# Replacements in a nanobody designed against Regulator of ribonuclease activity B

Target, bacterial Regulator of ribonuclease activity B: MSLDMQEWRAETTAIVNELLADGSNPDLEYDIEHHFACQDFDQLEKAAVDLFKAGFEVTDAEEMELDDGAPIFCFDATIERKLDIETIVADIEKMLPILKKYGVDYDGWGTYFQE

Starting nanobody, numbered sequentially like the target: EVKLVESGGGLVQPGGSLRLSCAASGFTFPIYGMAWYRQTPGKQRDLVADIKRSGGTNYGDSVKGRFTISRDNTKNTVYLQMNSLKPEDTAVYYCTANNYYGASPSYPPLSWGQGTQVTVSS

Here is the predicted structure of the unmutated complex.
């Protein structure tokens, strides 16, 4: 279940501002890692293919276990971007129709501090 | 090899205090954010407090005002001062080092210690 785009913009703004306030280098490109989950492996794999076609690098899916013992599958889609809020928001907006098509949950994004 | 070793846990009565320590080695401690998490059986690890490389701190709502995170970069150590302890604070407490910002990845970004048990009971 994805959040409203207004909420994803606010989350992205907070992450970027925290990185910059802590001294992360604004002139570098970052591996922006978007996190996805779905209980349906076949649908998740289809979403991964469409994300790859949309220009993202995708990781292999990993199986995890929900609290009740049921399996869930997770993967990341990554893309190199500067810490630019509008660019990252545009990537999220591009991804949401793909996720809705296959019923894949978006768990947000993160990246590593760089000096 | 990255190592994080928690200590200072134990059994205390409600209203008591404990000070947890986490000794770190195997990485450049001053450039990492440090955090304390806690876990009760059958539940996910919950953020208790974090301290950024710049010194800024953040606390979970249930511990705000009672717990204080601090760090000593000369000793590669992070601390958690826990005051006014309640039975709901009973958990295994873990420290971690992190330079990852944003939503948690599927994997922990660096490492976890072995944990230290805190038990608050009357």
């Amino acid at each position: 279940m994805s959040l409203d785009m207004q909420e994803w913009r606010a989350e992205t703004t907070a992450i970027v501002n925290e990185l910059l306030a802590d001294g992360s280098n604004p002139d570098l490109e970052y591996d922006i890692e978007h996190h996805f989950a779905c209980q349906d492996f076949d649908q998740l794999e289809k979403a991964a293919v469409d994300l790859f076609k949309a220009g993202f690098e995708v990781t292999d899916a990993e199986e995890m276990e929900l609290d009740d013992g049921a399996p869930i599958f997770c993967f990341d889609a990554t893309i190199e971007r500067k810490l630019d809020i509008e660019t990252i928001v545009a990537d999220i907006e591009k991804m949401l129709p793909i996720l809705k098509k296959y019923g894949v949950d978006y768990d947000g994004w993160g990246t590593y501090f760089q000096e | 090899e990255v190592k994080l070793v928690e200590s200072g846990g134990g059994l205390v009565q409600p209203g008591g205090s404990l000070r947890l320590s986490c000794a770190a080695s195997g990485f450049t401690f001053p450039i990492y954010g440090m955090a304390w998490y806690r876990q009760t059986p059958g539940k996910q690890r919950d953020l208790v407090a974090d301290i950024k490389r710049s010194g800024g701190t953040n606390y979970g709502d249930s511990v705000k005002g009672r717990f204080t995170i601090s760090r000593d970069n000369t000793k590669n150590t992070v601390y958690l001062q826990m005051n006014s302890l309640k039975p709901e604070d009973t958990a295994v407490y873990y420290c971690t080092a992190n330079n990852y910002y944003g939503a948690s990845p599927s994997y922990p970004p660096l490492s976890w210690g072995q944990g230290t048990q805190v038990t608050v009971s009357s």

All structures and binding outcomes were predictions drawn from modelled interfaces, not measurements.

## Trial 1: R53V/Y101L

R53V/Y101L was predicted to diminish binding, and the starting design was retained. Binder R53 (CDR2) and Y101 (CDR3) had each hydrogen-bonded to target D22 and rested against F113. Aliphatic side chains cannot make those bonds, a possible cause, although the variant could not be placed reliably.

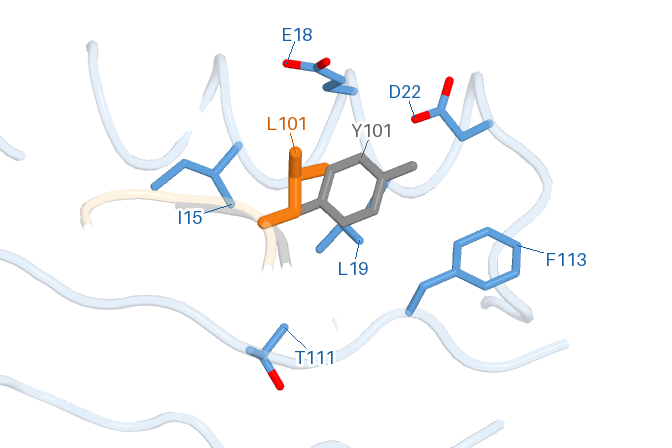
Y101L beside target E18, L19 and D22, with the old side chain gray, the new one orange and target residues blue. Only one of the repeated predictions is pictured each time, with dashes for its possible hydrogen bonds; some don't hold up in repeat predictions, and the text doesn't count them.

## Trial 2: F29E/S54Q

With F29E/S54Q, the nanobody was far more likely to bind, by the model, and became the best design so far. Binder Q54 kept serine's hydrogen bond to target D22, while the pose shifted and CDR1 joined the interface: binder E29 and P30 met target F113, and binder Y32 hydrogen-bonded to target E18. The broader footprint probably helped, but neither replacement was tested alone.

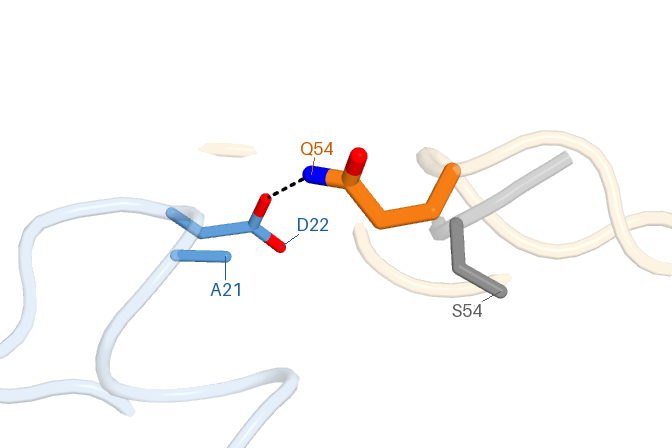
S54Q near target A21 and D22, with the old binder overlaid on the new pose.

## Trial 3: Q54S/G102V/P109R

Q54S/G102V/P109R was predicted to diminish binding sharply and gave no dependable pose. Binder Q54 had bonded to target D22, whereas binder P109 had lacked a stable contact. Binder G102 had grazed target I15, W109 and G110, where a branched valine may not have fitted.

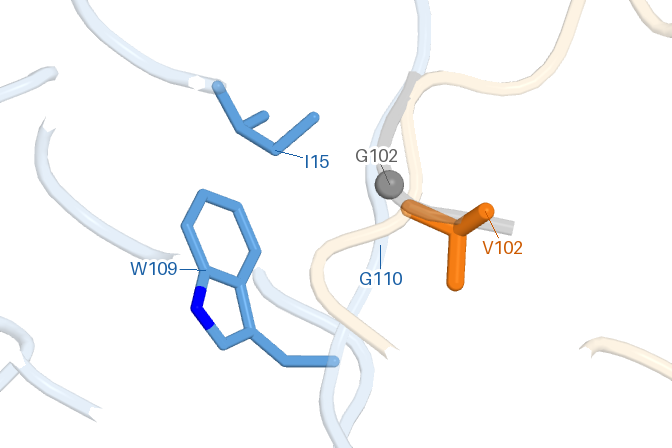
G102V beside target I15, W109 and G110.

## Trial 4: Q54S/N99Q/P109R

By the model, Q54S/N99Q/P109R made binding much less likely. Binder S54 lost the hydrogen bond to target D22, and binder position 99 remained peripheral. A new salt bridge from binder R109 to target E33 apparently did not compensate.

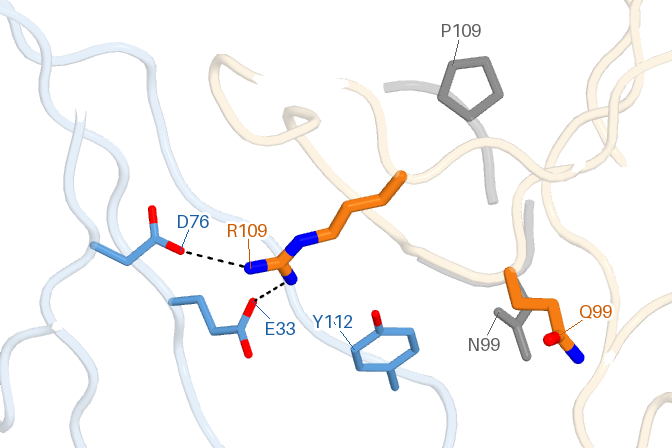
N99Q and P109R with target E33, D76 and Y112.

## Trial 5: P30T/Y32F

P30T/Y32F greatly diminished predicted binding. Binder T30 exchanged proline's contact with target F113 for a hydrogen bond to E115. Lacking a hydroxyl, binder F32 gave up the bond to target E18 and lay against F113, which binder E29 no longer reached. The earlier CDR1 arrangement seemed to suit this surface better.

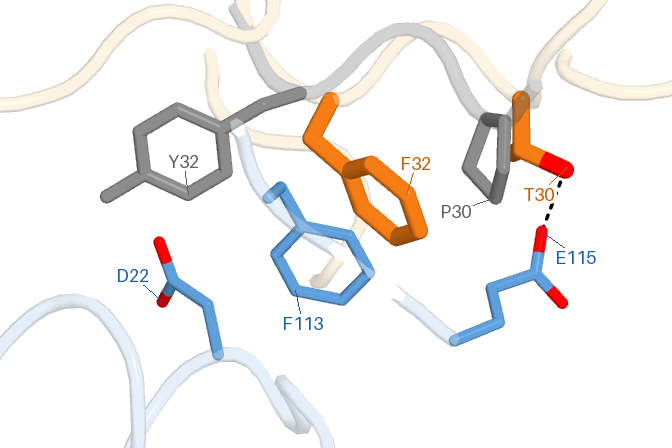
P30T and Y32F near target D22, F113 and E115, with the old binder overlaid on the new pose.

## Trial 6: Y100L/Y101R

The Y100L/Y101R variant was far less likely to bind, by the model, and its position was uncertain. Binder Y100 had hydrogen-bonded to target E33, H35 and the G110 backbone, while binder Y101 had covered target helix residues E18, L19 and D22. Both sites plausibly suited tyrosine's combination of a flat ring and a hydroxyl.

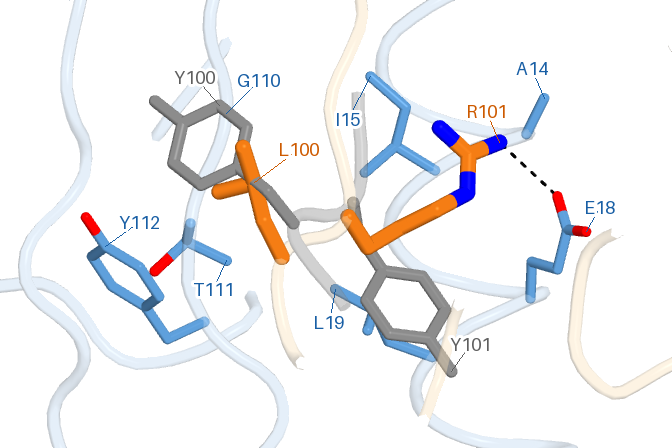
Y100L and Y101R among target E18, L19, G110, T111 and Y112.

## Trial 7: Y101R/G102N/S104R

Y101R/G102N/S104R was predicted to diminish binding strongly. Binder R101 lost tyrosine's bond to target D22 and formed a salt bridge with E18, while binder K52 lost its own, suggesting competition for one carboxylate. Binder N102 made only light contact, and binder R104 leaned on target H35.

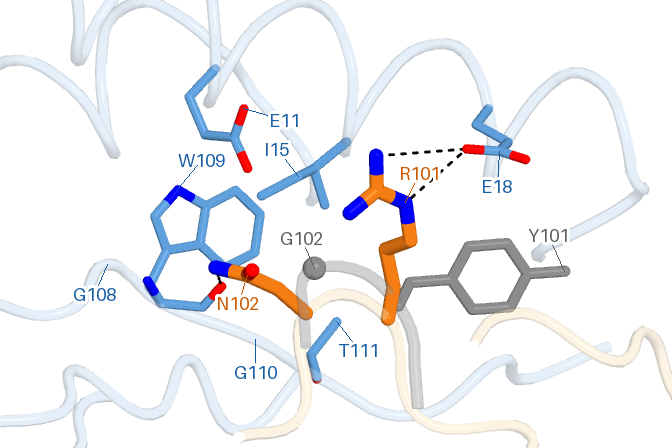
Y101R and G102N near target I15, E18, W109 and T111.

## Trial 8: G33L/N99Q

G33L/N99Q was predicted to boost binding, and both replacements were carried forward. Like the residues they replaced, binder L33 made no lasting contact and Q99 only brushed the target, at Y112. Binder Y101 lost its packing against target F113. These contacts did not explain the gain.

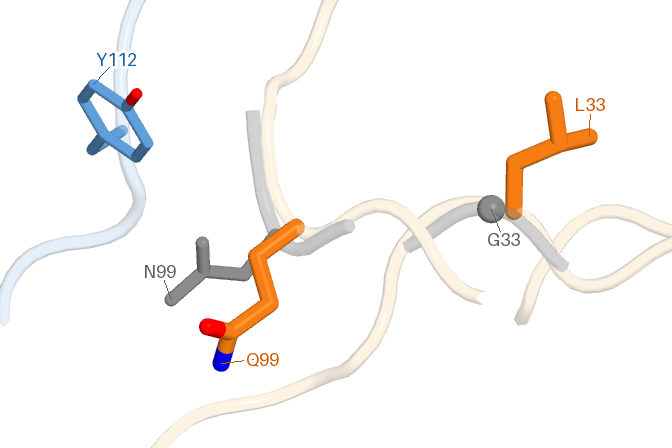
G33L and N99Q with target Y112.

## Trial 9: P30R/Y32R

Compared with the best design so far, P30R/Y32R was much less likely to bind, by the model. Binder R30 still touched target F113, and binder R32 turned tyrosine's hydrogen bond with target E18 into a salt bridge. However, binder E29 lost target F113, perhaps because two flexible arginines held CDR1 less firmly.

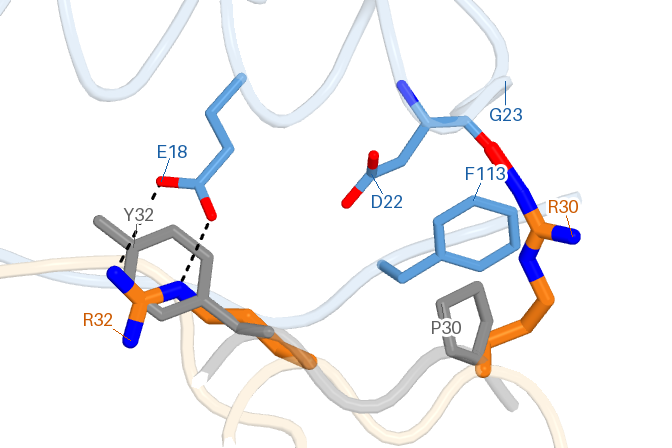
P30R and Y32R beside target E18, D22 and F113.

## Trial 10: Y32N/Y101S/G102W

Y32N/Y101S/G102W severely diminished predicted binding, and no trustworthy pose emerged. Small polar residues replaced the binder tyrosines that had engaged target E18, L19 and D22. Tryptophan may also have crowded the space beside target W109 and G110.

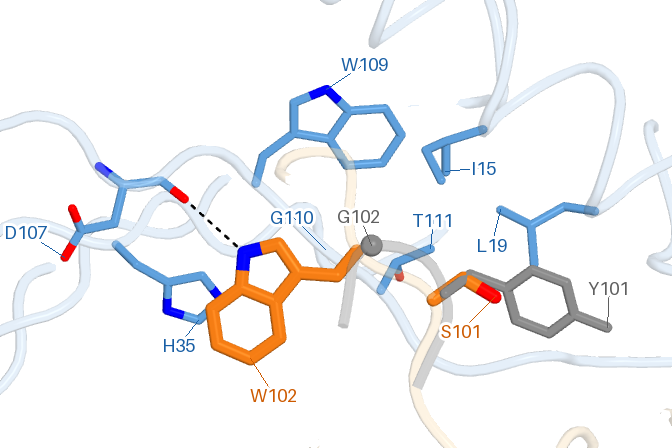
Y101S and G102W among target I15, L19, W109 and G110.

## Trial 11: Q54F/Y107F

Binding became less likely with Q54F/Y107F, by the model. Binder F54 lay against target A21 and D22 but could not supply glutamine's hydrogen bond. Binder Y107 had packed against target H35 and D107, whereas phenylalanine only skimmed H35. Either missing polar group could have mattered.

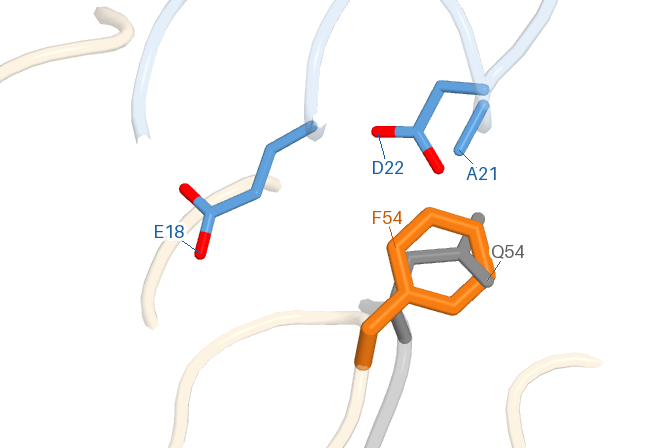
Q54F beside target E18, A21 and D22.

## Trial 12: K52A/Y101F

K52A/Y101F was predicted to diminish binding greatly. Binder A52 lost the salt bridge to target E18, and binder F101 stayed on the helix without bonding to target D22. The pose shifted, and binder Y32 bonded to target D22 while binder Q54 ceased to. Ring packing alone seemed unable to offset the lost polar anchors.

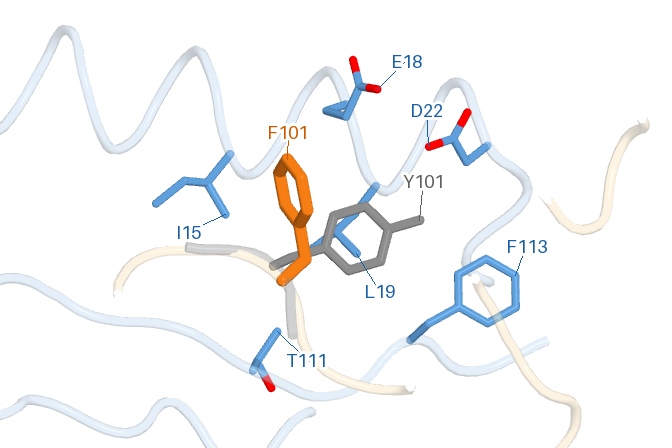
Y101F with target I15, E18, L19 and D22.

## Trial 13: P30G/Q54S

P30G/Q54S left the nanobody far less likely to bind, by the model. Binder G30 lost proline's contact with target F113, and binder S54 merely grazed target E18 instead of bonding to D22. Glycine may have loosened CDR1, and serine was probably too short in this pose.

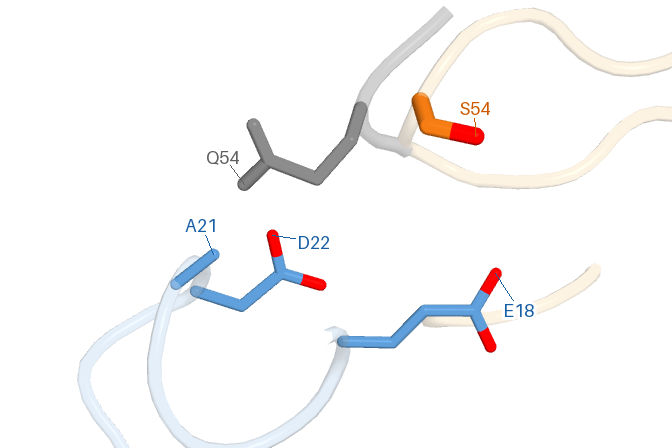
Q54S near target E18, A21 and D22.

## Trial 14: Y32E/Y100V/Y101L

Predicted binding diminished steeply with Y32E/Y100V/Y101L, and the complex could not be modelled with confidence. The replaced binder tyrosines had hydrogen-bonded to target E18, D22, E33 and H35. Besides sacrificing those rings and hydroxyls, the variant may have introduced repulsion between binder E32 and target E18.

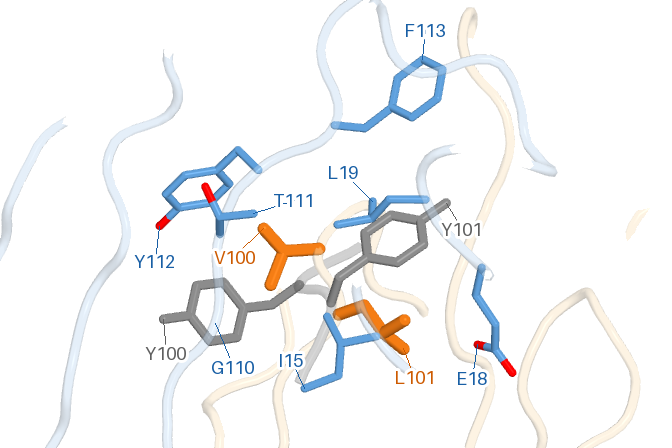
Y100V and Y101L among target E18, L19, T111 and Y112.

## Trial 15: K52N/R53Y/Q99L

K52N/R53Y/Q99L was predicted to boost binding and gave the best design so far. Binder N52 held target E18 through a hydrogen bond instead of a salt bridge, and binder Y53 preserved packing against target D22. Binder L99 settled against target Y112, which glutamine had only brushed, and binder A103 gained contact with target G108 and a backbone hydrogen bond to W109. Closer CDR3 packing may have contributed, although no replacement was isolated.

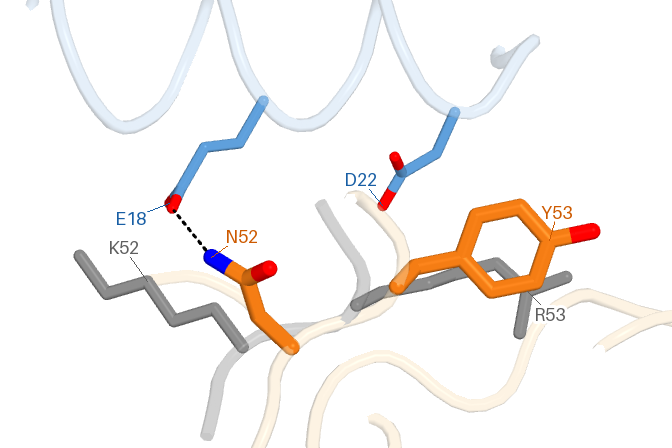
K52N and R53Y beside target E18 and D22.

## Trial 16: Y53R/Q54S

By the model, Y53R/Q54S was much less likely to bind, and it was discarded. Binder R53 gained a salt bridge to target D22, but binder S54 lost glutamine's hydrogen bonds to target D22 and the A21 backbone. The added charge apparently could not make up for the shorter reach.

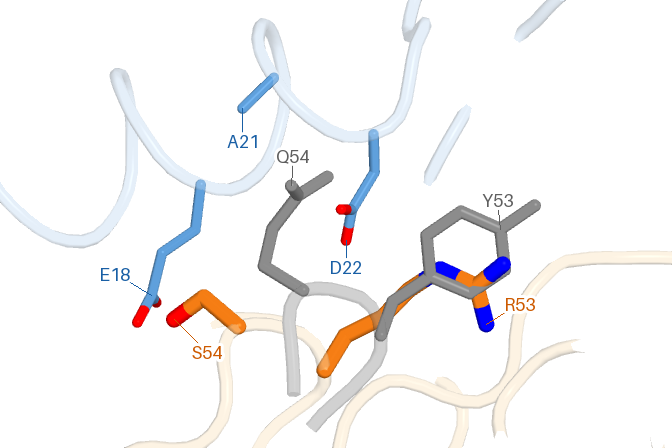
Y53R and Q54S with target E18, A21 and D22.

## Final design: F29E/G33L/K52N/R53Y/S54Q/N99L

The best design overall came from trial 15, building on trials 2 and 8. By the model, it was far more likely to bind than the starting nanobody, and its interface was predicted with confidence.

Final sequence: EVKLVESGGGLVQPGGSLRLSCAASGFTEPIYLMAWYRQTPGKQRDLVADINYQGGTNYGDSVKGRFTISRDNTKNTVYLQMNSLKPEDTAVYYCTANLYYGASPSYPPLSWGQGTQVTVSS

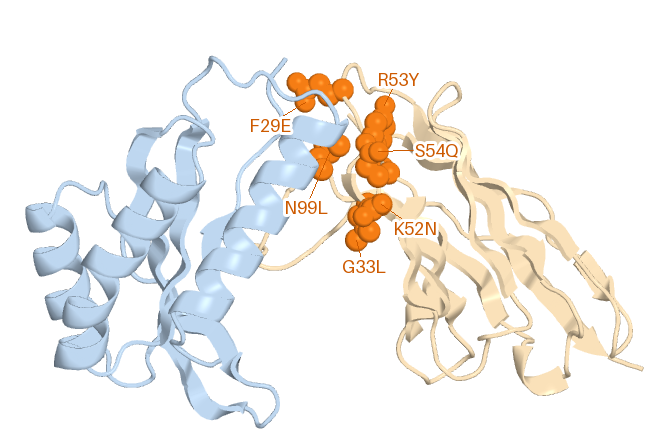
The whole final complex, with the target pale blue, the binder pale orange and side chains that differ from the start as orange spheres.

The predictions favored a CDR3 core of two tyrosines, each combining packing with hydrogen bonds: binder Y100 at target strand residues E33, H35 and G110, and binder Y101 along target helix residues E18, L19 and D22. Nearby, hydrophobic binder L99 met target Y112, and binder A103 paired its backbone with target W109.

Around this core, the acidic helix appeared to suit neutral hydrogen-bond donors with enough reach: binder Y32 and N52 for target E18, and binder Q54 for target A21 and D22. Binder E29 and P30 extended the interface over target F113.

The predictions disfavored variants that replaced binder Y32, Y100 or Y101, exchanged P30, shortened Q54 to serine or enlarged G102. Every variant that introduced arginine also fared worse, even when it formed a new salt bridge. Because replacements always came in groups, these preferences for individual positions remained inferences.